# Reshaping a minibinder against a bacterial DNA repair methyltransferase

A phenylalanine on one of the target's helices offers its aromatic ring to both helices of a 64-residue minibinder. The target is a bacterial methylated-DNA--protein-cysteine methyltransferase. All structures here are predicted, and every binding outcome is computed from them rather than measured.

Target sequence: MGIAEDDGQIAHVFFEKDSPSVGDEDGEAPVLQEAFQQLNAYFQGRLKTFSLPLCLKGTVFQHKVWQATLQCPYGRTTTYKDLAVYINNPKASRAVGLALNKNPLPIFIPCHRVLGRYGDLTGYRGGLALKETLLQWERGKYS

Starting binder: HNLENMSFEEMVEELERARREYRREVAREVREGKVKPEDADIVVLSGLIRLAMRMLMVLRERQQ

Predicted structure:
């Protein structure tokens, strides 16, 4: 379990600015504190929409794909084709899948919500069982 | 880690404990030059996301 992503590139998350908050975590950035609170709330089923200002390092194409994926609501799904159309590159469904495989922040960028044309899972960086688990978690089947 | 035996409430506590532990581990890696200082927060967050995903997998397996 290394500290870098599989492609050897660490994704940068640039938080637009530090929140003026109490530093009861001994110097932890306020935006990391907020990210953890949202992750914890998601795990407990209390949070549906992440509200962090994320600035991710990646190609222009990757950024477009990730931003479009953020529009897919909790408990809903979209397709690789629909994302390709949404970003005005309708022939790029395979490239969309590759960009989603490079997602640096699973859950926060909900690539698990992107399916094949017939509802098939097709792929996921952490494996298809994990993708199915996240989808079922959001649909309420395991609480 | 032995997630298989944790209750849901214990998993919530484990995420908080892991947050502190991962921060300490990444801080050490920054001092050793293995992680750039500007990457520290994302490395911590990425580890916590992976832990949370493993916890959800365990919870799913219990339902089957």
């Amino acid at each position: 379990m290394g500290i870098a992503e599989d492609d050897g590139q660490i994704a940068h998350v640039f938080f637009e600015k530090d929140s003026p908050s109490v530093g009861d975590e001994d110097g932890e950035a306020p935006v990391l504190q907020e990210a953890f609170q949202q992750l914890n709330a998601y795990f407990q089923g209390r949070l549906k929409t992440f509200s962090l200002p994320l600035c991710l390092k990646g190609t222009v194409f990757q950024h477009k794909v990730w931003q479009a994926t953020l529009q897919c609501p909790y408990g809903r799904t979209t397709t690789y084709k629909d994302l390709a159309v949404y970003i005005n590159n309708p022939k790029a469904s395979r490239a969309v899948g590759l960009a989603l495989n490079k997602n640096p922040l699973p859950i926060f960028i909900p690539c698990h919500r992107v399916l094949g044309r017939y509802g098939d899972l097709t792929g996921y960086r952490g494996g298809l069982a994990l993708k199915e688990t996240l989808l079922q978690w959001e649909r309420g089947k395991y609480s | 880690h032995n997630l298989e035996n944790m209750s849901f409430e214990e998993m919530v506590e484990e995420l908080e404990r892991a947050r502190r532990e991962y921060r300490r581990e990444v801080a050490r890696e920054v001092r050793e030059g293995k992680v750039k200082p500007e990457d520290a927060d994302i490395v911590v967050l990425s580890g916590l996301i992976r832990l949370a995903m493993r916890m959800l997998m365990v919870l799913r397996e219990r339902q089957q």

That phenylalanine is Phe43. The binder's helix 1 runs past it and target Phe36, while helix 2 also reaches the target's Leu105 loop and the helix bearing Trp137. Substitutions always refer to the binder, and each mutant is built on and compared with the best design so far.

## The hydrophobic face and its borders

What happens with M11Q/I49M, a substitution in each helix?

Predicted binding is much weaker. Binder Met11 originally rests on target Phe43, and binder Ile49 fits among target Leu39, Leu105, Pro106 and Phe108. The mutant has no reliable modelled placement. A polar amide may suit the ring poorly, or a flexible methionine may fit the loop less well, but the effects cannot be separated.

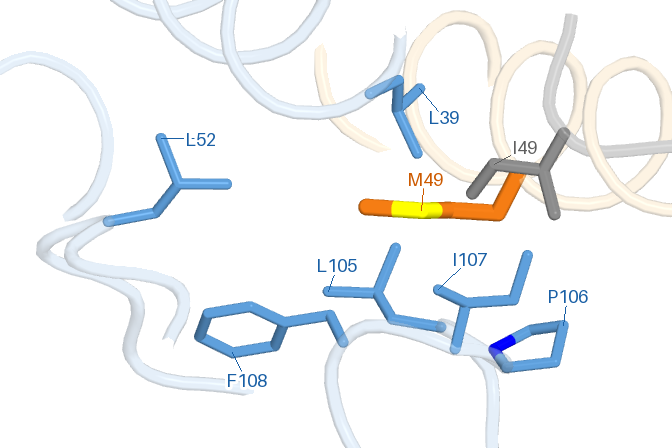
I49M near target Leu39, Leu105, Pro106 and Phe108, with the old side chain in gray, the new one in orange and target residues in blue. These views use one predicted model apiece and draw its polar contacts as dashes; a bond that most other predictions lack is treated as absent in the text.

How does S46K/R60P fare on helix 2?

It brings a large predicted loss. Binder Ser46 only grazes the target, but Arg60 forms a salt bridge with target Glu132 and hydrogen bonds to Thr133 and the Ala129 backbone. No dependable complex emerges for the mutant. Proline cannot make those bonds and tends to break helices, which makes it a likely cause, though the lysine may contribute.

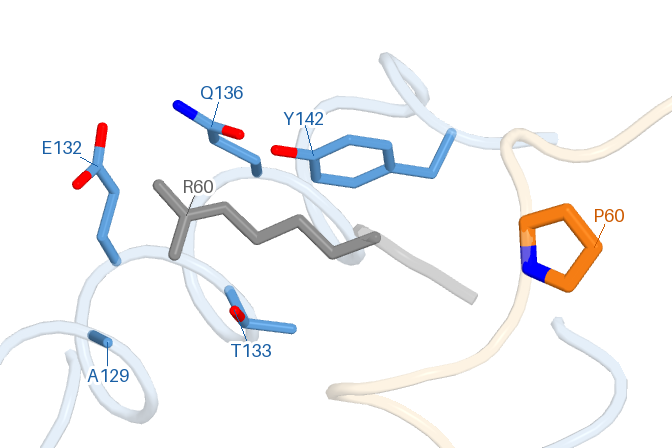
R60P, laid onto the earlier design's pose, beside target Ala129, Glu132 and Thr133.

What does shortening a side chain with L56A do?

It is predicted to be strongly deleterious. Binder Leu56 lies against target Phe43 and Trp137, and with alanine the binder's position becomes uncertain. A methyl group is probably too short to span these aromatic rings.

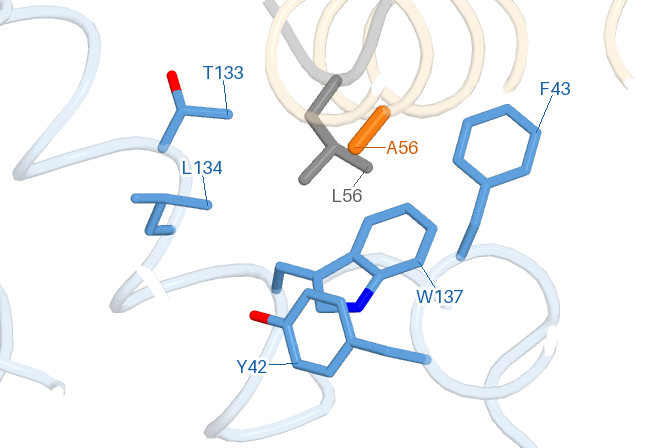
L56A with target Tyr42, Phe43 and Trp137.

And enlarging one with L45W?

Predicted binding falls sharply. Binder Leu45 nestles among target Ala35, Leu105 and Phe108, whereas the mutant cannot be placed with confidence. The indole may be too bulky for that space.

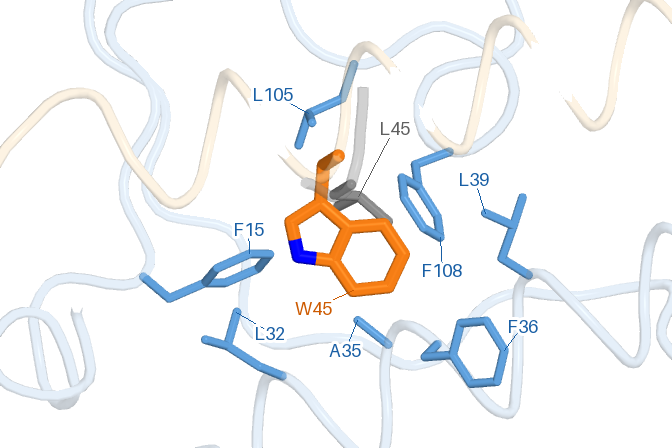
L45W among target Ala35, Phe36, Leu105 and Phe108.

## Helix 1 and neighbouring positions on helix 2

What comes of R19Y, midway along helix 1?

Predicted binding is stronger, and the substitution is carried forward. Binder Arg19 pairs with target Glu28 and touches Phe36. Tyrosine gives up the salt bridge and lies against target Leu32, Gln33 and Phe36, while binder Leu15 shifts from target Phe36 to Asn40. A broad ring seems to suit this largely nonpolar patch better than a flexible, charged chain.

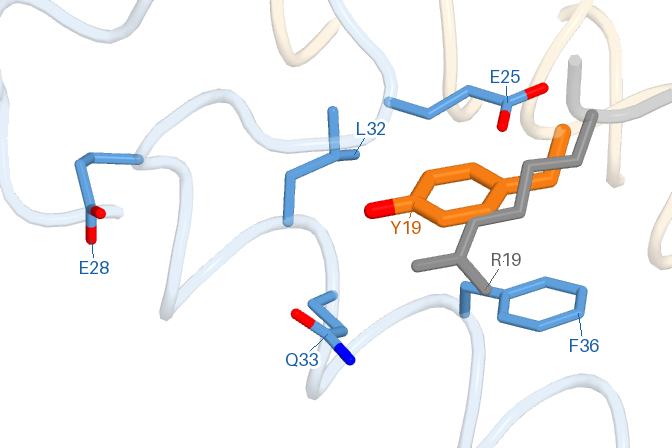
R19Y beside target Glu28, Leu32, Gln33 and Phe36.

How does the design respond to M11I?

The predicted loss is large. Binder Met11 reaches target Phe43, but isoleucine makes no consistent target contact. Binder Val12 and Met55 also lose Phe43, and new contacts, including one from binder Ala52 to that ring, do not compensate. Isoleucine is shorter and branches near the backbone, so reach and shape appear to matter beyond hydrophobicity.

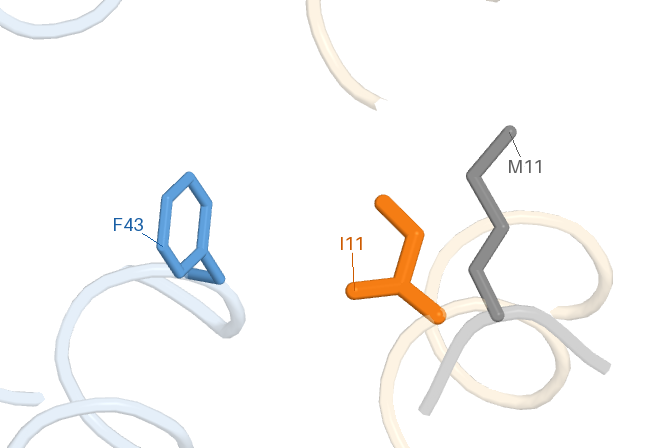
M11I next to target Phe43.

What is the effect of A27P, late in helix 1?

It is predicted to be neutral and is not kept. Binder Ala27 touches target Val22 and Gly23, and proline retains only Val22. Binder Asp41 meanwhile gains contact with target Ser21 and a hydrogen bond to the Val22 backbone. Small adjustments at this edge may cancel out.

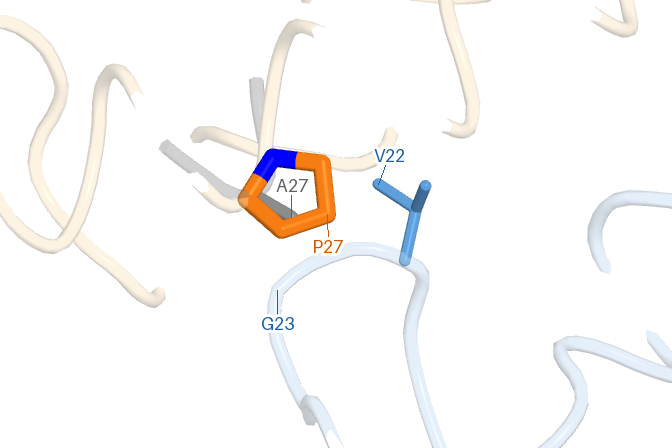
A27P by target Val22 and Gly23.

Where does L15I/S46E lead?

It leads to much weaker predicted binding. At binder position 15, isoleucine keeps target Phe43 but exchanges Asn40 for Phe36. Glu46, like the serine it replaces, only skims target Pro104 and Leu105. These modest changes do not explain the size of the loss or identify its source.

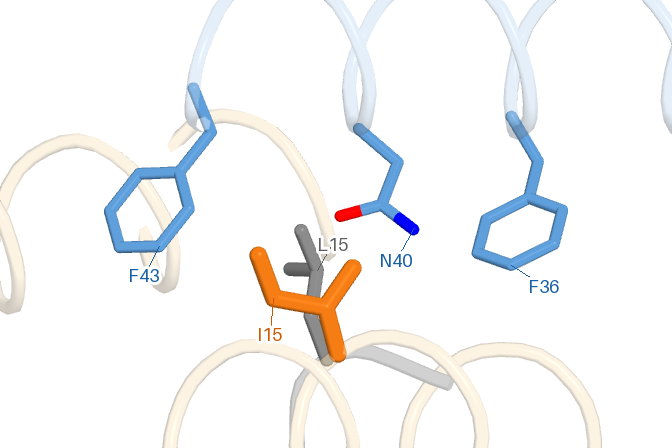
L15I with target Phe36, Asn40 and Phe43.

What about introducing a charge with M11K?

This is predicted to be highly deleterious. Binder Met11 leans on target Phe43, and the lysine mutant yields no trustworthy bound arrangement. Lysine is long and unbranched like methionine, but its charge is probably costly to bury here.

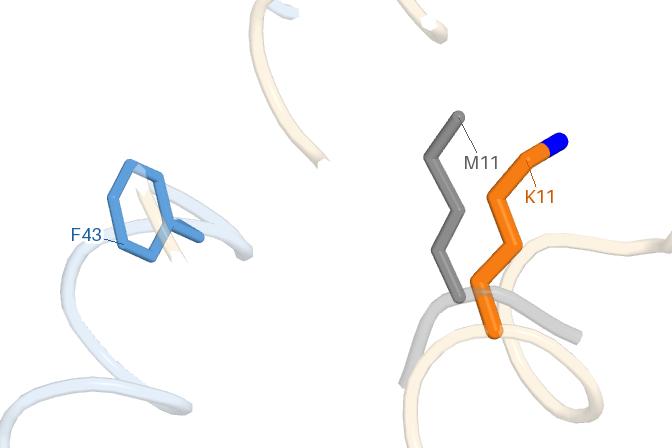
M11K beside target Phe43.

How do the paired substitutions E16K/I49L perform?

They give a large predicted loss. Binder position 16 touches target Phe36 with either charge. Binder Leu49 keeps the isoleucine's contacts with target Leu105, Pro106 and Phe108 and adds Leu39 and Ile107, while binder Leu15 and Gln63 lose target Asn40 and Tyr142, respectively. The contacts offer no clear cause, and show that touching more residues need not mean a better fit.

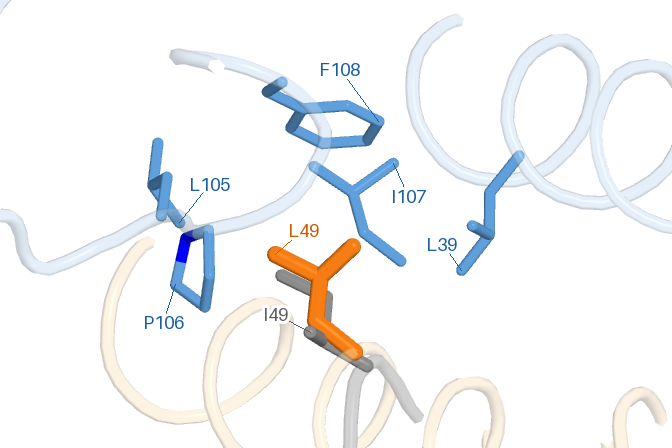
I49L among target Leu39, Leu105, Pro106, Ile107 and Phe108.

What follows from F8L/L48K?

Predicted binding is far weaker. Binder Phe8 covers target Phe43 and Gln44, and binder Leu48 meets target Phe36, but the mutant has no well-defined position on the target. Removing an aromatic ring and putting a charge on the hydrophobic face could each be responsible.

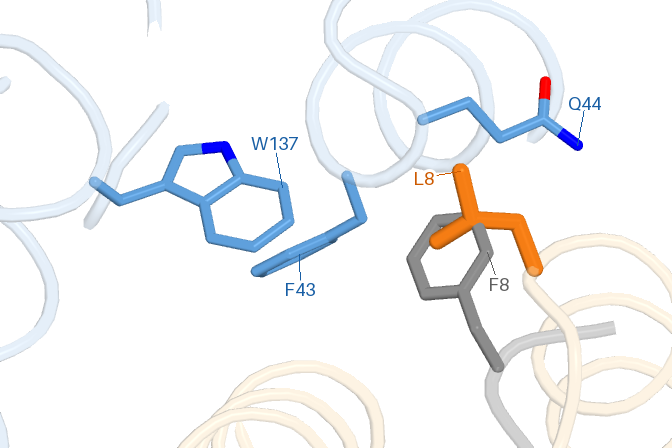
F8L near target Phe43, Gln44 and Trp137.

## The rim of the interface

What does I42Q/S46H change, early in helix 2?

Predicted binding stays about the same, and neither substitution is retained. Binder Ile42 only brushes target Phe15, Leu56 and Leu105, and glutamine finds no lasting partner. Histidine turns the serine's glancing contact into a hydrogen bond with the backbone of target Pro104. Both positions seem peripheral enough to accept these polar groups.

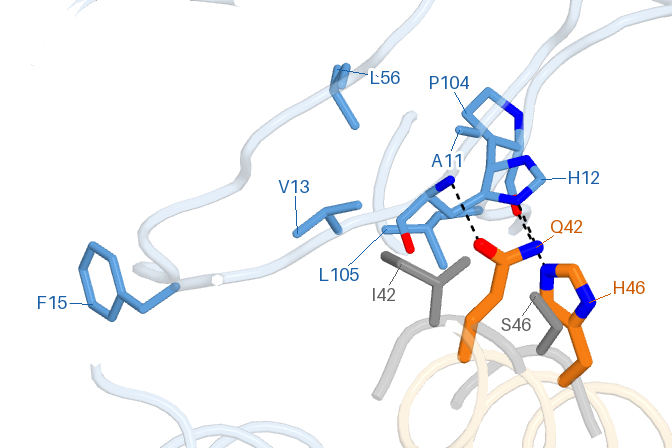
I42Q/S46H with target Phe15, Leu56, Pro104 and Leu105.

How does Y22L, on helix 1, compare?

It is predicted to be neutral, so Tyr22 stays. Neither side chain engages the target consistently, which probably explains the result. Elsewhere, binder Ser46 gains a hydrogen bond to the target's Pro104 backbone and binder Ile49 reaches target Ile107, without evident benefit.

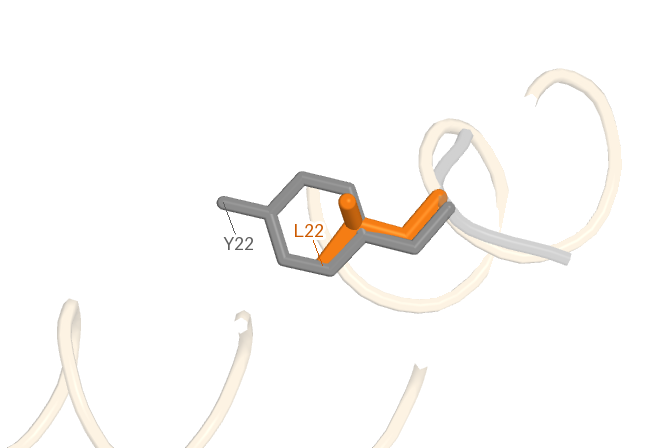
Y22L, with no target residue close enough to be drawn.

What happens when S46L replaces a small polar side chain with a hydrophobic one?

Predicted binding is essentially unchanged, and the mutant is set aside. Where serine hardly reaches the target, leucine contacts its Ile10 and Leu105. Binder Tyr22 and Val26 also meet target Ile3. Extra nonpolar contact along this rim appears to add little.

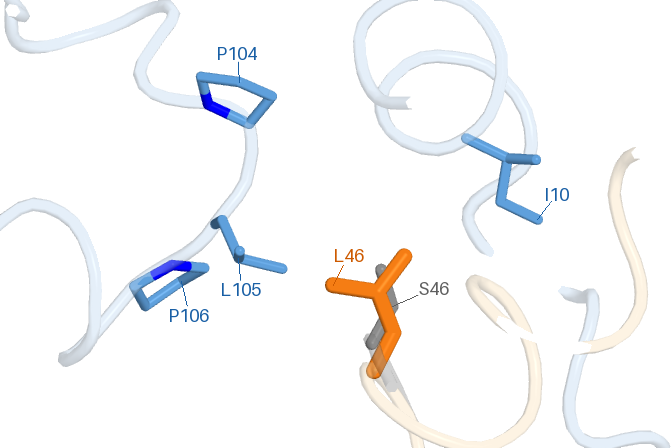
S46L beside target Ile10, Pro104 and Leu105.

## The middle and start of helix 2

What is the result of the adjacent substitutions A52V/M53E?

The result is a predicted gain, and both join R19Y in the best design so far. Binder Ala52 scarcely reaches target Leu39 and Phe43, whereas valine sits against both. Binder Met53 touches target Ile107 and Leu130; glutamate keeps Leu130 and hydrogen bonds to Tyr124, while binder Ile49 takes over the Ile107 contact.

Valine plausibly fills a small gap, and glutamate may offer its methylene groups to the leucine and its carboxylate to the tyrosine hydroxyl. Neither is tested alone, so the credit belongs to the pair.

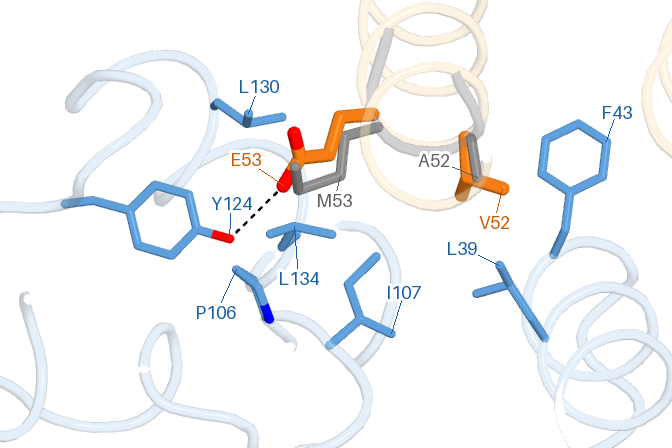
A52V/M53E with target Leu39, Phe43, Ile107, Tyr124 and Leu130.

How does M11V/D41F turn out?

It is predicted to be strongly deleterious. Binder Val11 still touches target Phe43. At binder position 41, phenylalanine keeps target Leu32 and trades Phe15 for Pro20 and Val31. The earlier Met11 mutants cast suspicion on the short, branched valine, but this pair does not isolate it.

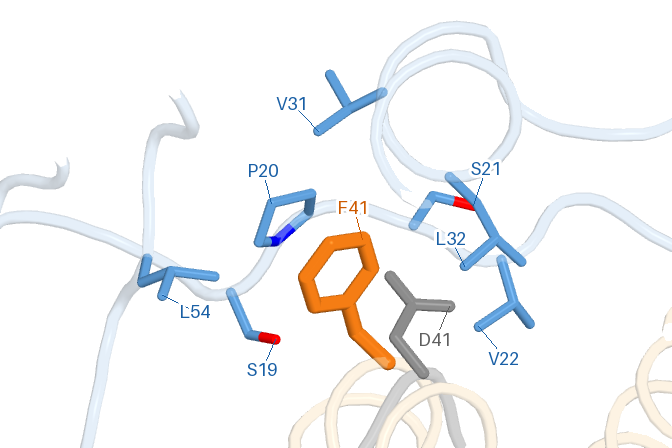
D41F near target Pro20, Val31 and Leu32.

What does D41W do on its own?

Its predicted effect is neutral, and Asp41 remains. The aspartate contacts target Phe15 and Leu32, while tryptophan instead meets Ser19, Pro20, Leu56 and Leu105. These loops seem to have room for a large ring without rewarding it.

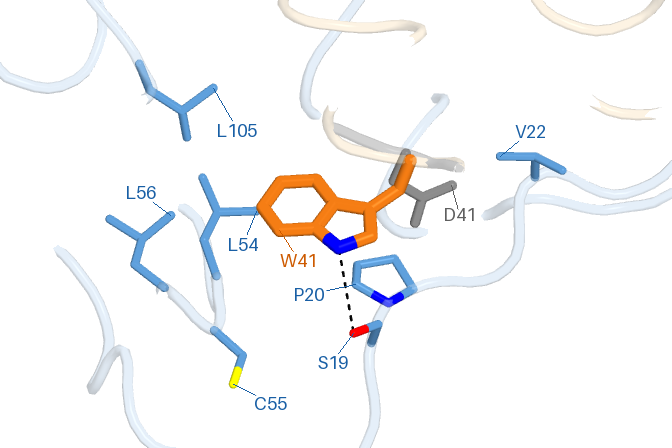
D41W among target Ser19, Pro20, Leu56 and Leu105.

And I42Y, one position along?

Predicted binding is about level, so the substitution is not adopted. Binder Ile42 touches target Phe15 and Leu105. Tyrosine contacts Ala11, Pro104 and Leu105 and hydrogen bonds to the Pro104 backbone, while binder Leu45 swaps target Leu32 for Phe108. The new contacts may simply balance those given up.

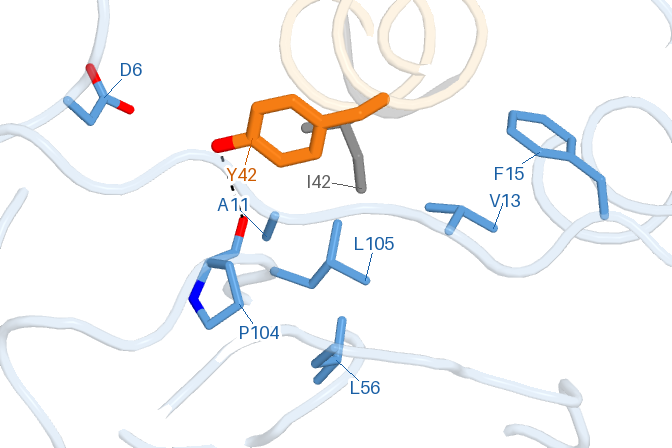
I42Y with target Ala11, Phe15, Pro104 and Leu105.

## The whole interface

The best design overall carries R19Y/A52V/M53E. Its predicted binding is much stronger than that of the starting binder, and its interface is modelled with confidence.

Final sequence: HNLENMSFEEMVEELERAYREYRREVAREVREGKVKPEDADIVVLSGLIRLVERMLMVLRERQQ

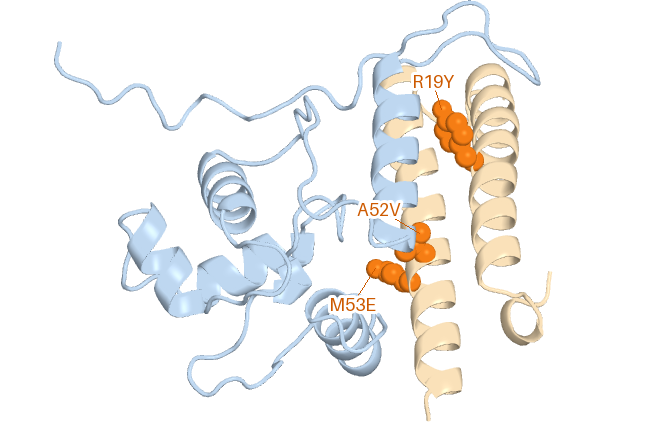
The final complex, with the target in pale blue, the binder in pale orange and the side chains of R19Y/A52V/M53E as orange spheres.

What does this target want from a binder?

The predictions favor closely fitted hydrophobic side chains around target Phe43 and the neighbouring Leu105 loop. Single substitutions give the clearest evidence: a long, unbranched, uncharged methionine at binder position 11, a leucine at 56 to span target Phe43 and Trp137, and leucine rather than tryptophan at 45. Binder Phe8, Leu15, Leu48, Ile49 and the salt-bridging Arg60 also look worth keeping, though each is changed only alongside another residue.

Around this core, the predictions favor tyrosine at binder position 19, against target Leu32 and Phe36. They also favor valine at 52 together with glutamate at 53, combining nonpolar contact with a hydrogen bond to target Tyr124. Binder positions 22, 27, 41, 42 and 46 tolerate some changes without predicted benefit, although both mutants with a charge at 46 fare poorly for reasons that remain unresolved.

The changes to avoid, on this computed evidence, are shortening or charging Met11, trimming Leu56, overfilling position 45 and, probably, putting proline in place of Arg60.